Mutating a nanobody against a bacterial recombinase domain

This site poses a mixed chemical problem: helices bearing nonpolar side chains lie beside a stretch rich in charged and polar groups. A binder has to cover the former while supplying partners for any polar groups it takes out of water. The target is a bacterial resolvase/invertase-type recombinase catalytic domain-containing protein, and the binder is a 124-residue nanobody. All structures and judgments of binding here are computed, not measured.

Target sequence: MNIGYARVSTSGQDLELQRQLLTQSGCARIFEEKISGAKMERPELMRLLDHLRPGDVVVVSRLDRLARSTIDLLSIAEQLNRLGAGLQSLSEPWLSFSEDDRTI

Starting nanobody: QVQLQESGGGLVQAGGSLRLSCATSTHLSSIYSVAWFRQAPGKEREFVAVLRWRRGRTDYANSVKNRFTISRDNAKNTVYLQMNSLKPEDTAVYYCAARRYRADGTVSISYDNWGQGTQVTVSS

Computed backbone of the complex, before any changes:
Amino acid sequence: MNIGYARVSTSGQDLELQRQLLTQSGCARIFEEKISGAKMERPELMRLLDHLRPGDVVVVSRLDRLARSTIDLLSIAEQLNRLGAGLQSLSEPWLSFSEDDRTI
Amino acid sequence: QVQLQESGGGLVQAGGSLRLSCATSTHLSSIYSVAWFRQAPGKEREFVAVLRWRRGRTDYANSVKNRFTISRDNAKNTVYLQMNSLKPEDTAVYYCAARRYRADGTVSISYDNWGQGTQVTVSS
């Protein structure tokens, strides 16, 4: 299942654009936040991670919606790997990975 | 370790074509994805195309979409980049890079295996 994550600090118009891109990518559910990416606590991201099942794919429009730094991105990617979940970035497709690509 | 060797670069006139090769030195089942990047003088390295090995899924940078095609030949352990309708803006050193499966079957998000690059020059 594709599960979207969208995040903005202030603008509702940017959130609507992210929602549209994520819906076009086949996301069945989208978790949304209006907080700074520098903030350590992201309750909707935490709820998304709690819903993940093996084979699910987290979809973001850009990786900077998900992670605040390269180190943070590596940490989130490792957590997704441990859960058997994938990651898709619409802007950075070379960094995307999924369980379907790893099996069969 | 995956060892990568690019070849096929050269000088070509605008509108022309080249095919780059990325030969791998190891069994292809250990590879998750192979990607091409390029770097022009004074610019940052940029993504060109990626092929995910097992399913053959591909993605391209918008600037090369419909002009470049990434493919593979499993018998030769080689990934290709077919570059058509070349423009002077495509002039760069082209690198191939790979991501591998780890021993536990997970995939590093980092590309940690790179070739040395091959020069492509497109003249007006």

Residues are numbered sequentially along each chain, not by an antibody scheme. Every mutation is in the nanobody, and each trial is built on and compared with the running best, initially the starting design.

Trial 1 combines R55D and D59G in CDR2, and is expected to be a much weaker binder. Arg55 originally hydrogen-bonds to the backbone of target Asp100 and lies against Asp101 and Ile104, while binder Asp59 touches target Pro93. The variant has no reliable pose. Repulsion between the new aspartate and the target's acids is plausible, but glycine may also contribute.

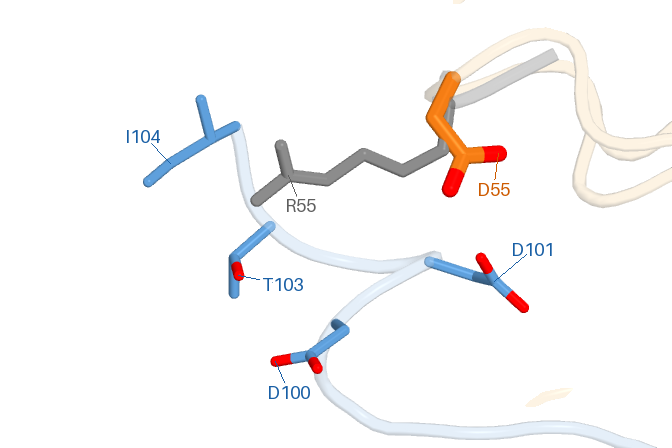
R55D laid onto the earlier pose near target Asp100, Asp101 and Ile104, with the old side chain gray, the new one orange and target residues blue. Only one of the repeated predictions is pictured each time, with dashes for its possible hydrogen bonds; only those that persist from model to model count as bonds in the text.

In trial 2, Y32K with R99W gives a much weaker predicted binder. Tyr32 in CDR1 rests against target Phe97 and hydrogen-bonds to Asp101 and the Ser98 backbone. Arg99 in CDR3 bonds to the target backbone from Trp94 to Ser96. Neither replacement is likely to reproduce that geometry, and the complex cannot be modelled with confidence.

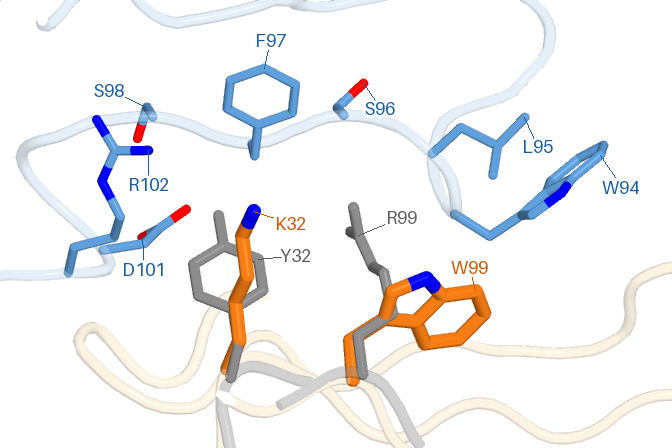
Y32K and R99W laid onto the earlier pose, with target Trp94 to Ser98, Asp101 and Arg102.

Trial 3, I109F in CDR3, leaves expected binding about the same. Isoleucine contacts target Leu73, Ala77 and Leu95, and phenylalanine extends this to Leu74 and Phe97, while binder Arg57 loses some contact with target Asp101. The nonpolar patch appears to have room for a ring, but the mutation is not kept.

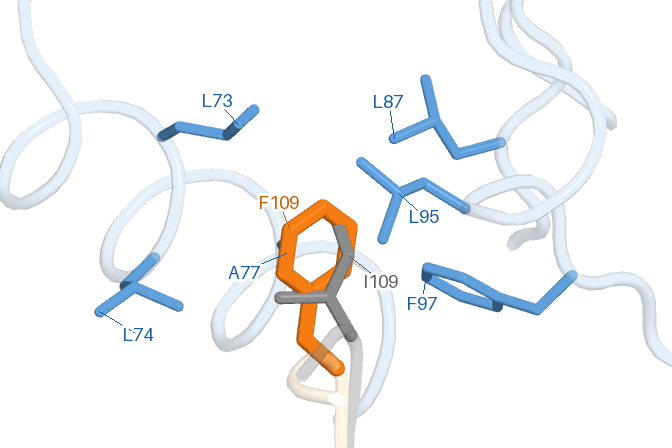
I109F among target Leu73, Leu74, Ala77, Leu95 and Phe97.

Trial 4 pairs R52A with R54N in CDR2, and a far weaker binder is expected. Arg52 forms a salt bridge with target Asp101 and bonds to the Pro93 backbone, while Arg54 bonds to the backbone of target Arg102. No dependable pose emerges, perhaps because the shorter, neutral replacements lack both reach and charge.

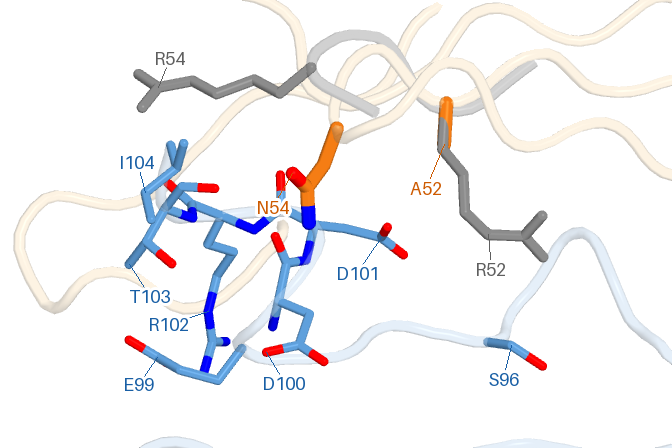
R52A and R54N laid onto the earlier pose, with target Ser96 and Glu99 to Ile104.

With R57K and Y111L, trial 5 is expected to be a weaker binder. Arg57 in CDR2 pairs with target Asp101, and Tyr111 in CDR3 covers target Trp94 and Leu95 while bonding to the Trp94 backbone. Lysine preserves the charge, whereas leucine offers neither ring nor hydroxyl. The new pose is uncertain, so the cost cannot be apportioned.

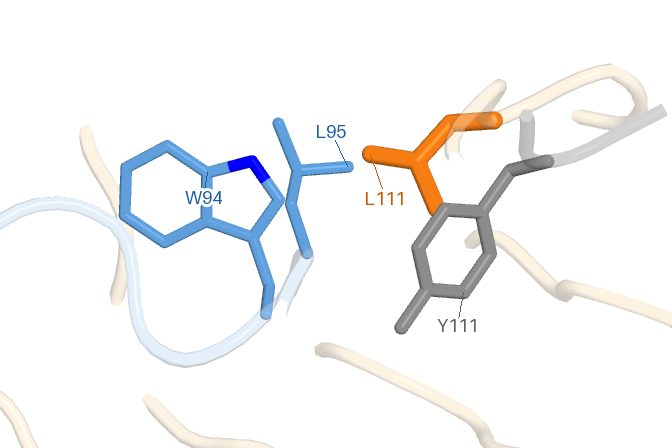
Y111L beside target Trp94 and Leu95.

Trial 6 introduces Y101R and I109T in CDR3, giving a weaker predicted binder. Tyr101 lies against target Arg102, but its replacement only grazes Asp101 and Thr103. Thr109 touches target Leu74 and Ala77 but gives up Leu73 and Leu95, suggesting that a small polar residue covers this patch poorly. Binder Tyr32 also loses its bond to target Asp101.

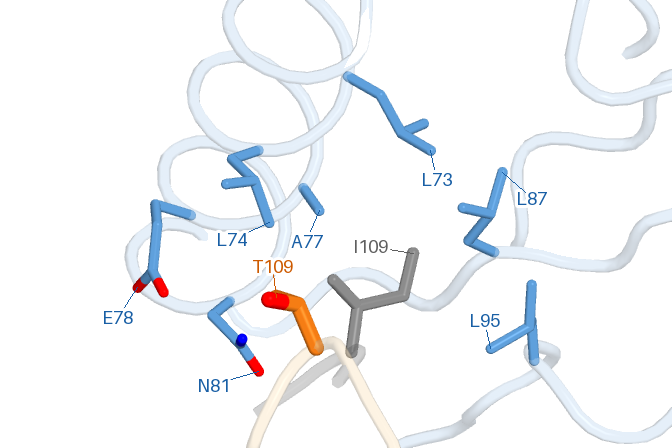
I109T with target Leu73, Leu74, Ala77 and Leu95.

For trial 7, R54Q plus R57E, the expectation is a much weaker binder. The mutations remove the arginines that engage the target's Arg102 backbone and Asp101 side chain, and the variant cannot be placed reliably. Glutamate probably suffers where a salt bridge to aspartate used to be.

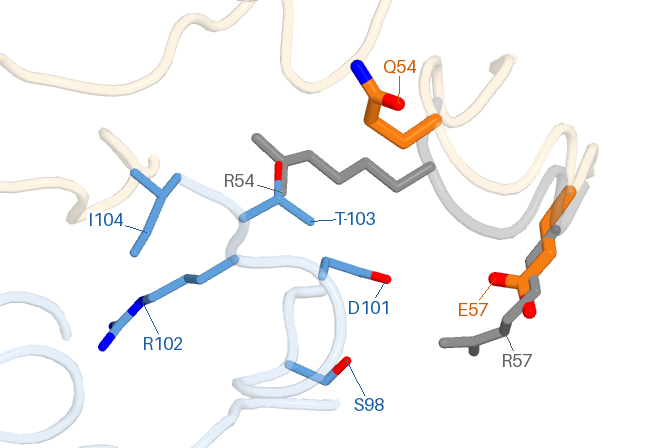
R54Q and R57E near target Ser98 and Asp101 to Ile104.

Trial 8, R54H with Y111F, is expected to be a far weaker binder. Histidine shortens the side chain that reaches target Arg102, and phenylalanine lacks the hydroxyl that bonds to the target's Trp94 backbone. Either loss could matter, and no trustworthy pose is available to distinguish them.

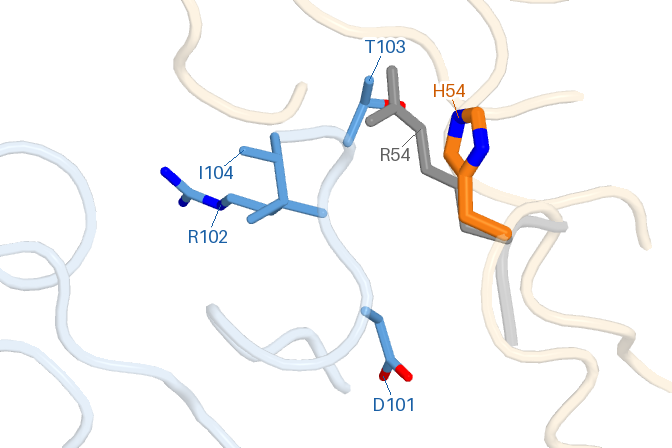
R54H near target Asp101 to Ile104.

Trial 9 makes D59F and I109R, and predicted binding is much weaker. A bulky ring replaces the aspartate beside target Pro93, and a charge replaces the isoleucine against target Leu73, Ala77 and Leu95. Burying that charge would probably be costly, although the modelled arrangement is too uncertain to show it.

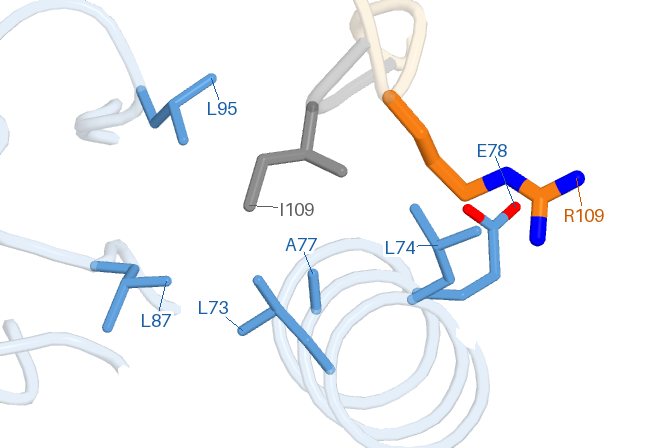
I109R among target Leu73, Leu74, Ala77 and Leu95.

In trial 10, R99W alone yields a much weaker expected binder. Arg99 bonds to the backbone of target Trp94, Leu95 and Ser96, and without it no convincing pose is found. A rigid indole presumably cannot replace a flexible side chain rich in hydrogen-bond donors. This mutation could by itself account for trial 2.

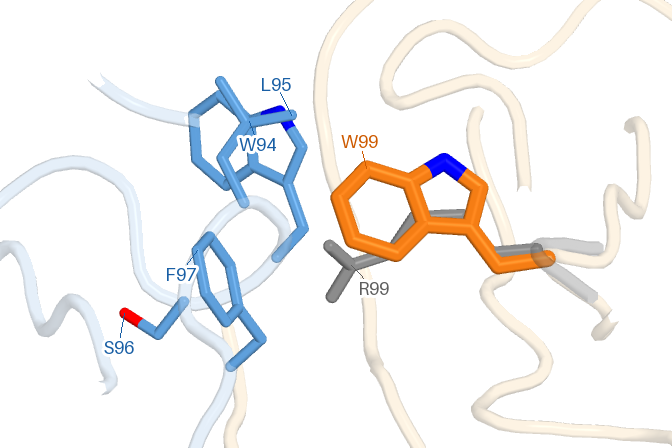
R99W laid onto the earlier pose beside target Trp94 to Phe97.

Trial 11 combines V107W and I109F in CDR3, and is expected to be a stronger binder. Val107 touches target Arg102 and makes a backbone bond to Asn81. Tryptophan gives up that bond but spreads across the target from Phe97 to Glu99 and onto Asp101 and Arg102, while Phe109 again adds Leu74 and Phe97. Binder Arg55 gains a salt bridge to target Asp100, and binder Arg52 loses its bond to target Pro93. Because I109F alone changes little, the gain probably comes from tryptophan, alone or together with the neighboring ring. This becomes the running best.

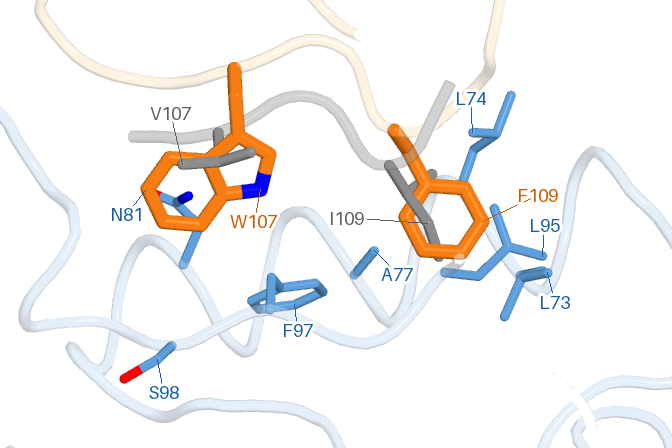
I109F and V107W with target Leu73, Leu74, Ala77, Asn81, Leu95, Phe97 and Ser98.

Trial 12, V50W in CDR2, is expected to be a far weaker binder. Valine sits against target Trp94, as do the nanobody's framework residues Phe37 and Phe47. The variant has no well-defined pose, plausibly because tryptophan crowds the space that the target's own ring needs.

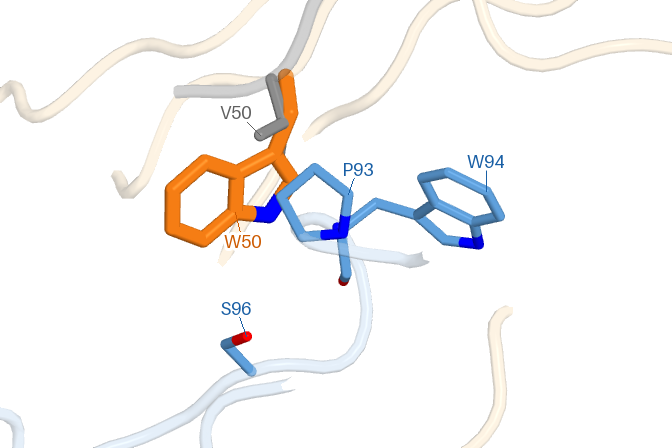
V50W near target Pro93, Trp94 and Ser96.

In trial 13, Y32F and F109L together give a weaker predicted binder. Phe32 still meets target Phe97 and Asp101 but loses the hydrogen bonds to Ser98 and Asp101. Leu109 retains most of the nonpolar patch but loses target Leu95. Either loss may explain the decline, despite new target contacts from binder Arg52.

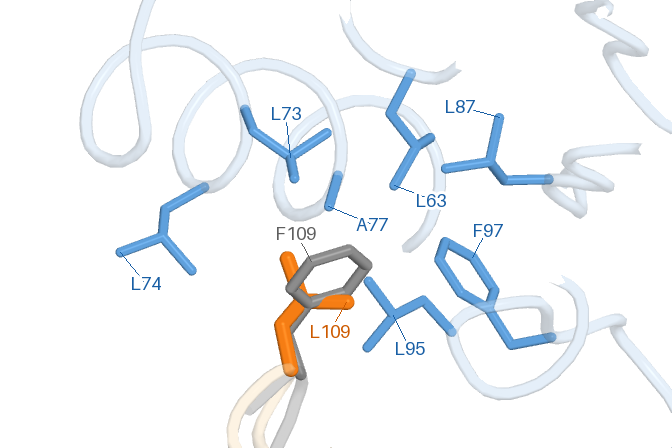
F109L among target Leu73, Leu74, Ala77, Leu95 and Phe97.

Trial 14 introduces R55Y and S110Y, and a stronger binder is expected. Tyr55 stays against target Asp100, though without arginine's salt bridge and backbone bond. In CDR3, Ser110 only brushes target Leu74, whereas tyrosine lies against Thr70 and bonds to its backbone. Binder Phe109 also reaches target Leu87. Wider coverage of the helical face may outweigh the lost charge pair, but neither mutation is isolated. Both enter the running best.

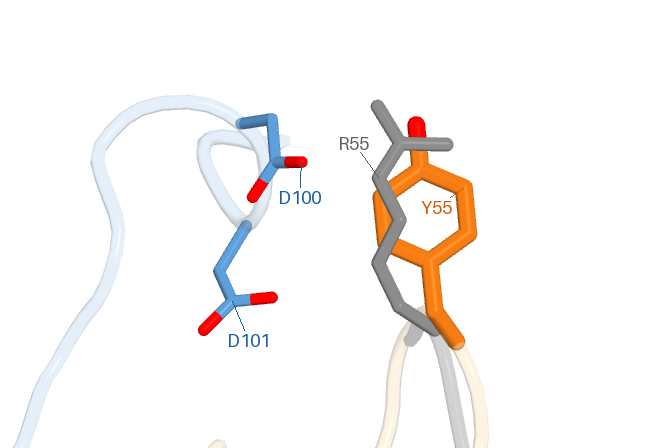
R55Y beside target Asp100 and Asp101.

With D59R and T106K, trial 15 is expected to be a much weaker binder. Arg59 keeps aspartate's contact with target Pro93 and adds Ile104. In CDR3, Thr106 by now only skims the target, while lysine contacts Asn81 and pairs with Glu99. However, binder Tyr32 loses target Asp101, and binder Arg52 loses its bond to target Ser98. These disruptions may outweigh the additions, though the contacts do not clearly explain so large a drop.

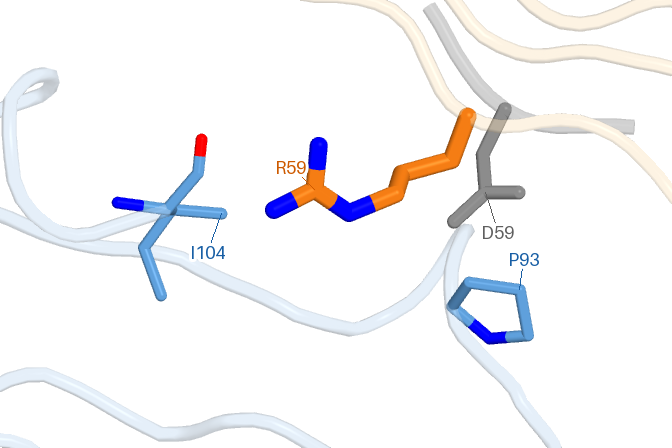
D59R near target Pro93 and Ile104.

Trial 16 pairs W107V with Y111N, and predicted binding is far weaker. Valine recovers the backbone bond to target Asn81 but abandons Phe97, Ser98 and Asp101. Asn111 scarcely reaches target Trp94, losing tyrosine's hydrogen bond and its contact with Leu95. A backbone bond between binder Gly105 and target Thr103 also disappears. Both aromatic losses may contribute.

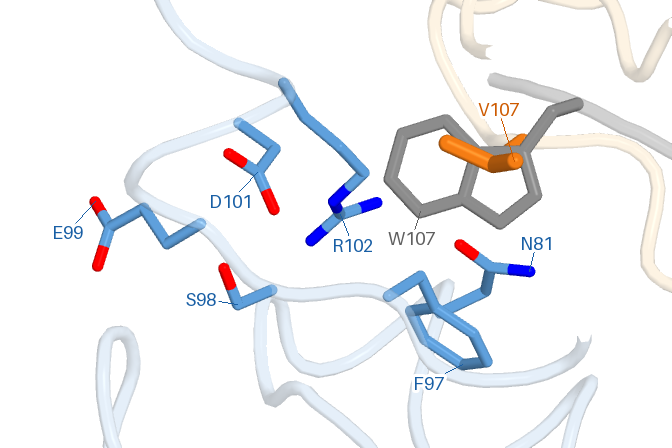
W107V with target Asn81, Phe97, Ser98, Asp101 and Arg102.

Trial 17, W53L in CDR2, is expected to be a stronger binder. Neither residue makes steady contact with the target, although neighboring Arg54 gains contact with target Thr103. The contacts explain little, and an indirect effect on loop shape is only a possibility. The mutation joins the running best.

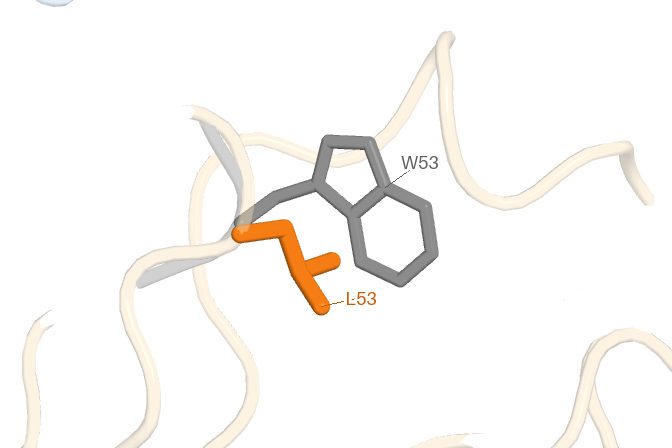
W53L, with no target residue close enough to be drawn.

In trial 18, Y55F with R102W leaves expected binding essentially unchanged. Phenylalanine touches target Asp100 as tyrosine does, while replacing binder Arg102 in CDR3 removes a salt bridge to target Glu78 and leaves no steady contact. Unless the effects cancel, neither the hydroxyl nor that bridge contributes much. Neither mutation is kept.

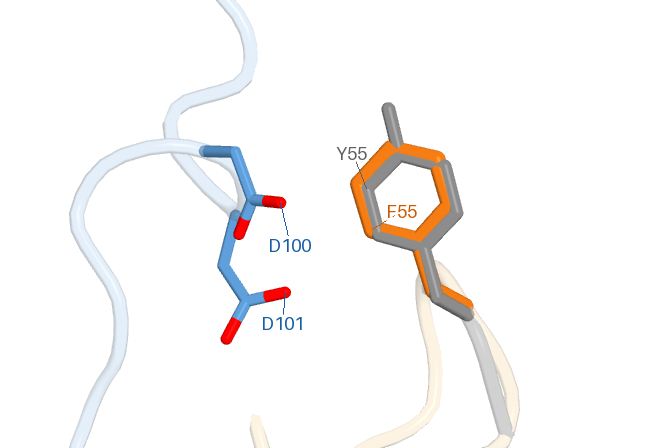
Y55F beside target Asp100 and Asp101.

The overall best is the design from trial 17, carrying W53L, R55Y, V107W, I109F and S110Y. It has a confidently modelled interface and is expected to be a much stronger binder than the starting nanobody.

Final nanobody: QVQLQESGGGLVQAGGSLRLSCATSTHLSSIYSVAWFRQAPGKEREFVAVLRLRYGRTDYANSVKNRFTISRDNAKNTVYLQMNSLKPEDTAVYYCAARRYRADGTWSFYYDNWGQGTQVTVSS

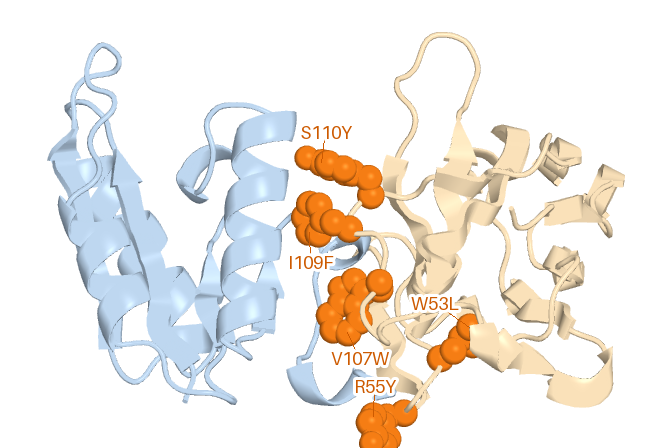
The final complex, with the target pale blue, the binder pale orange and side chains that differ from the start as orange spheres.

The predictions favor broad aromatic coverage from CDR3: Trp107 over the target's Phe97 to Arg102 stretch, Phe109 in the leucine-rich patch, and Tyr110 against target Thr70. Around target Trp94, they favor a compact Val50 beside Phe37 and Phe47, with Arg99 and Tyr111 bonding to the target backbone. Near target Ser98, Asp100 and Asp101, they favor keeping Tyr32 and the arginines at 52, 54 and 57, whereas binder position 55 accepts a neutral ring and position 53 does better with leucine than tryptophan.

The clearest predicted penalties come from tryptophan at binder positions 50 and 99. On the less certain evidence of paired mutations, the predictions also argue against acids facing the target's aspartates, polar or charged residues at binder position 109, replacing binder Asp59, and removing the hydroxyls of Tyr32 and Tyr111.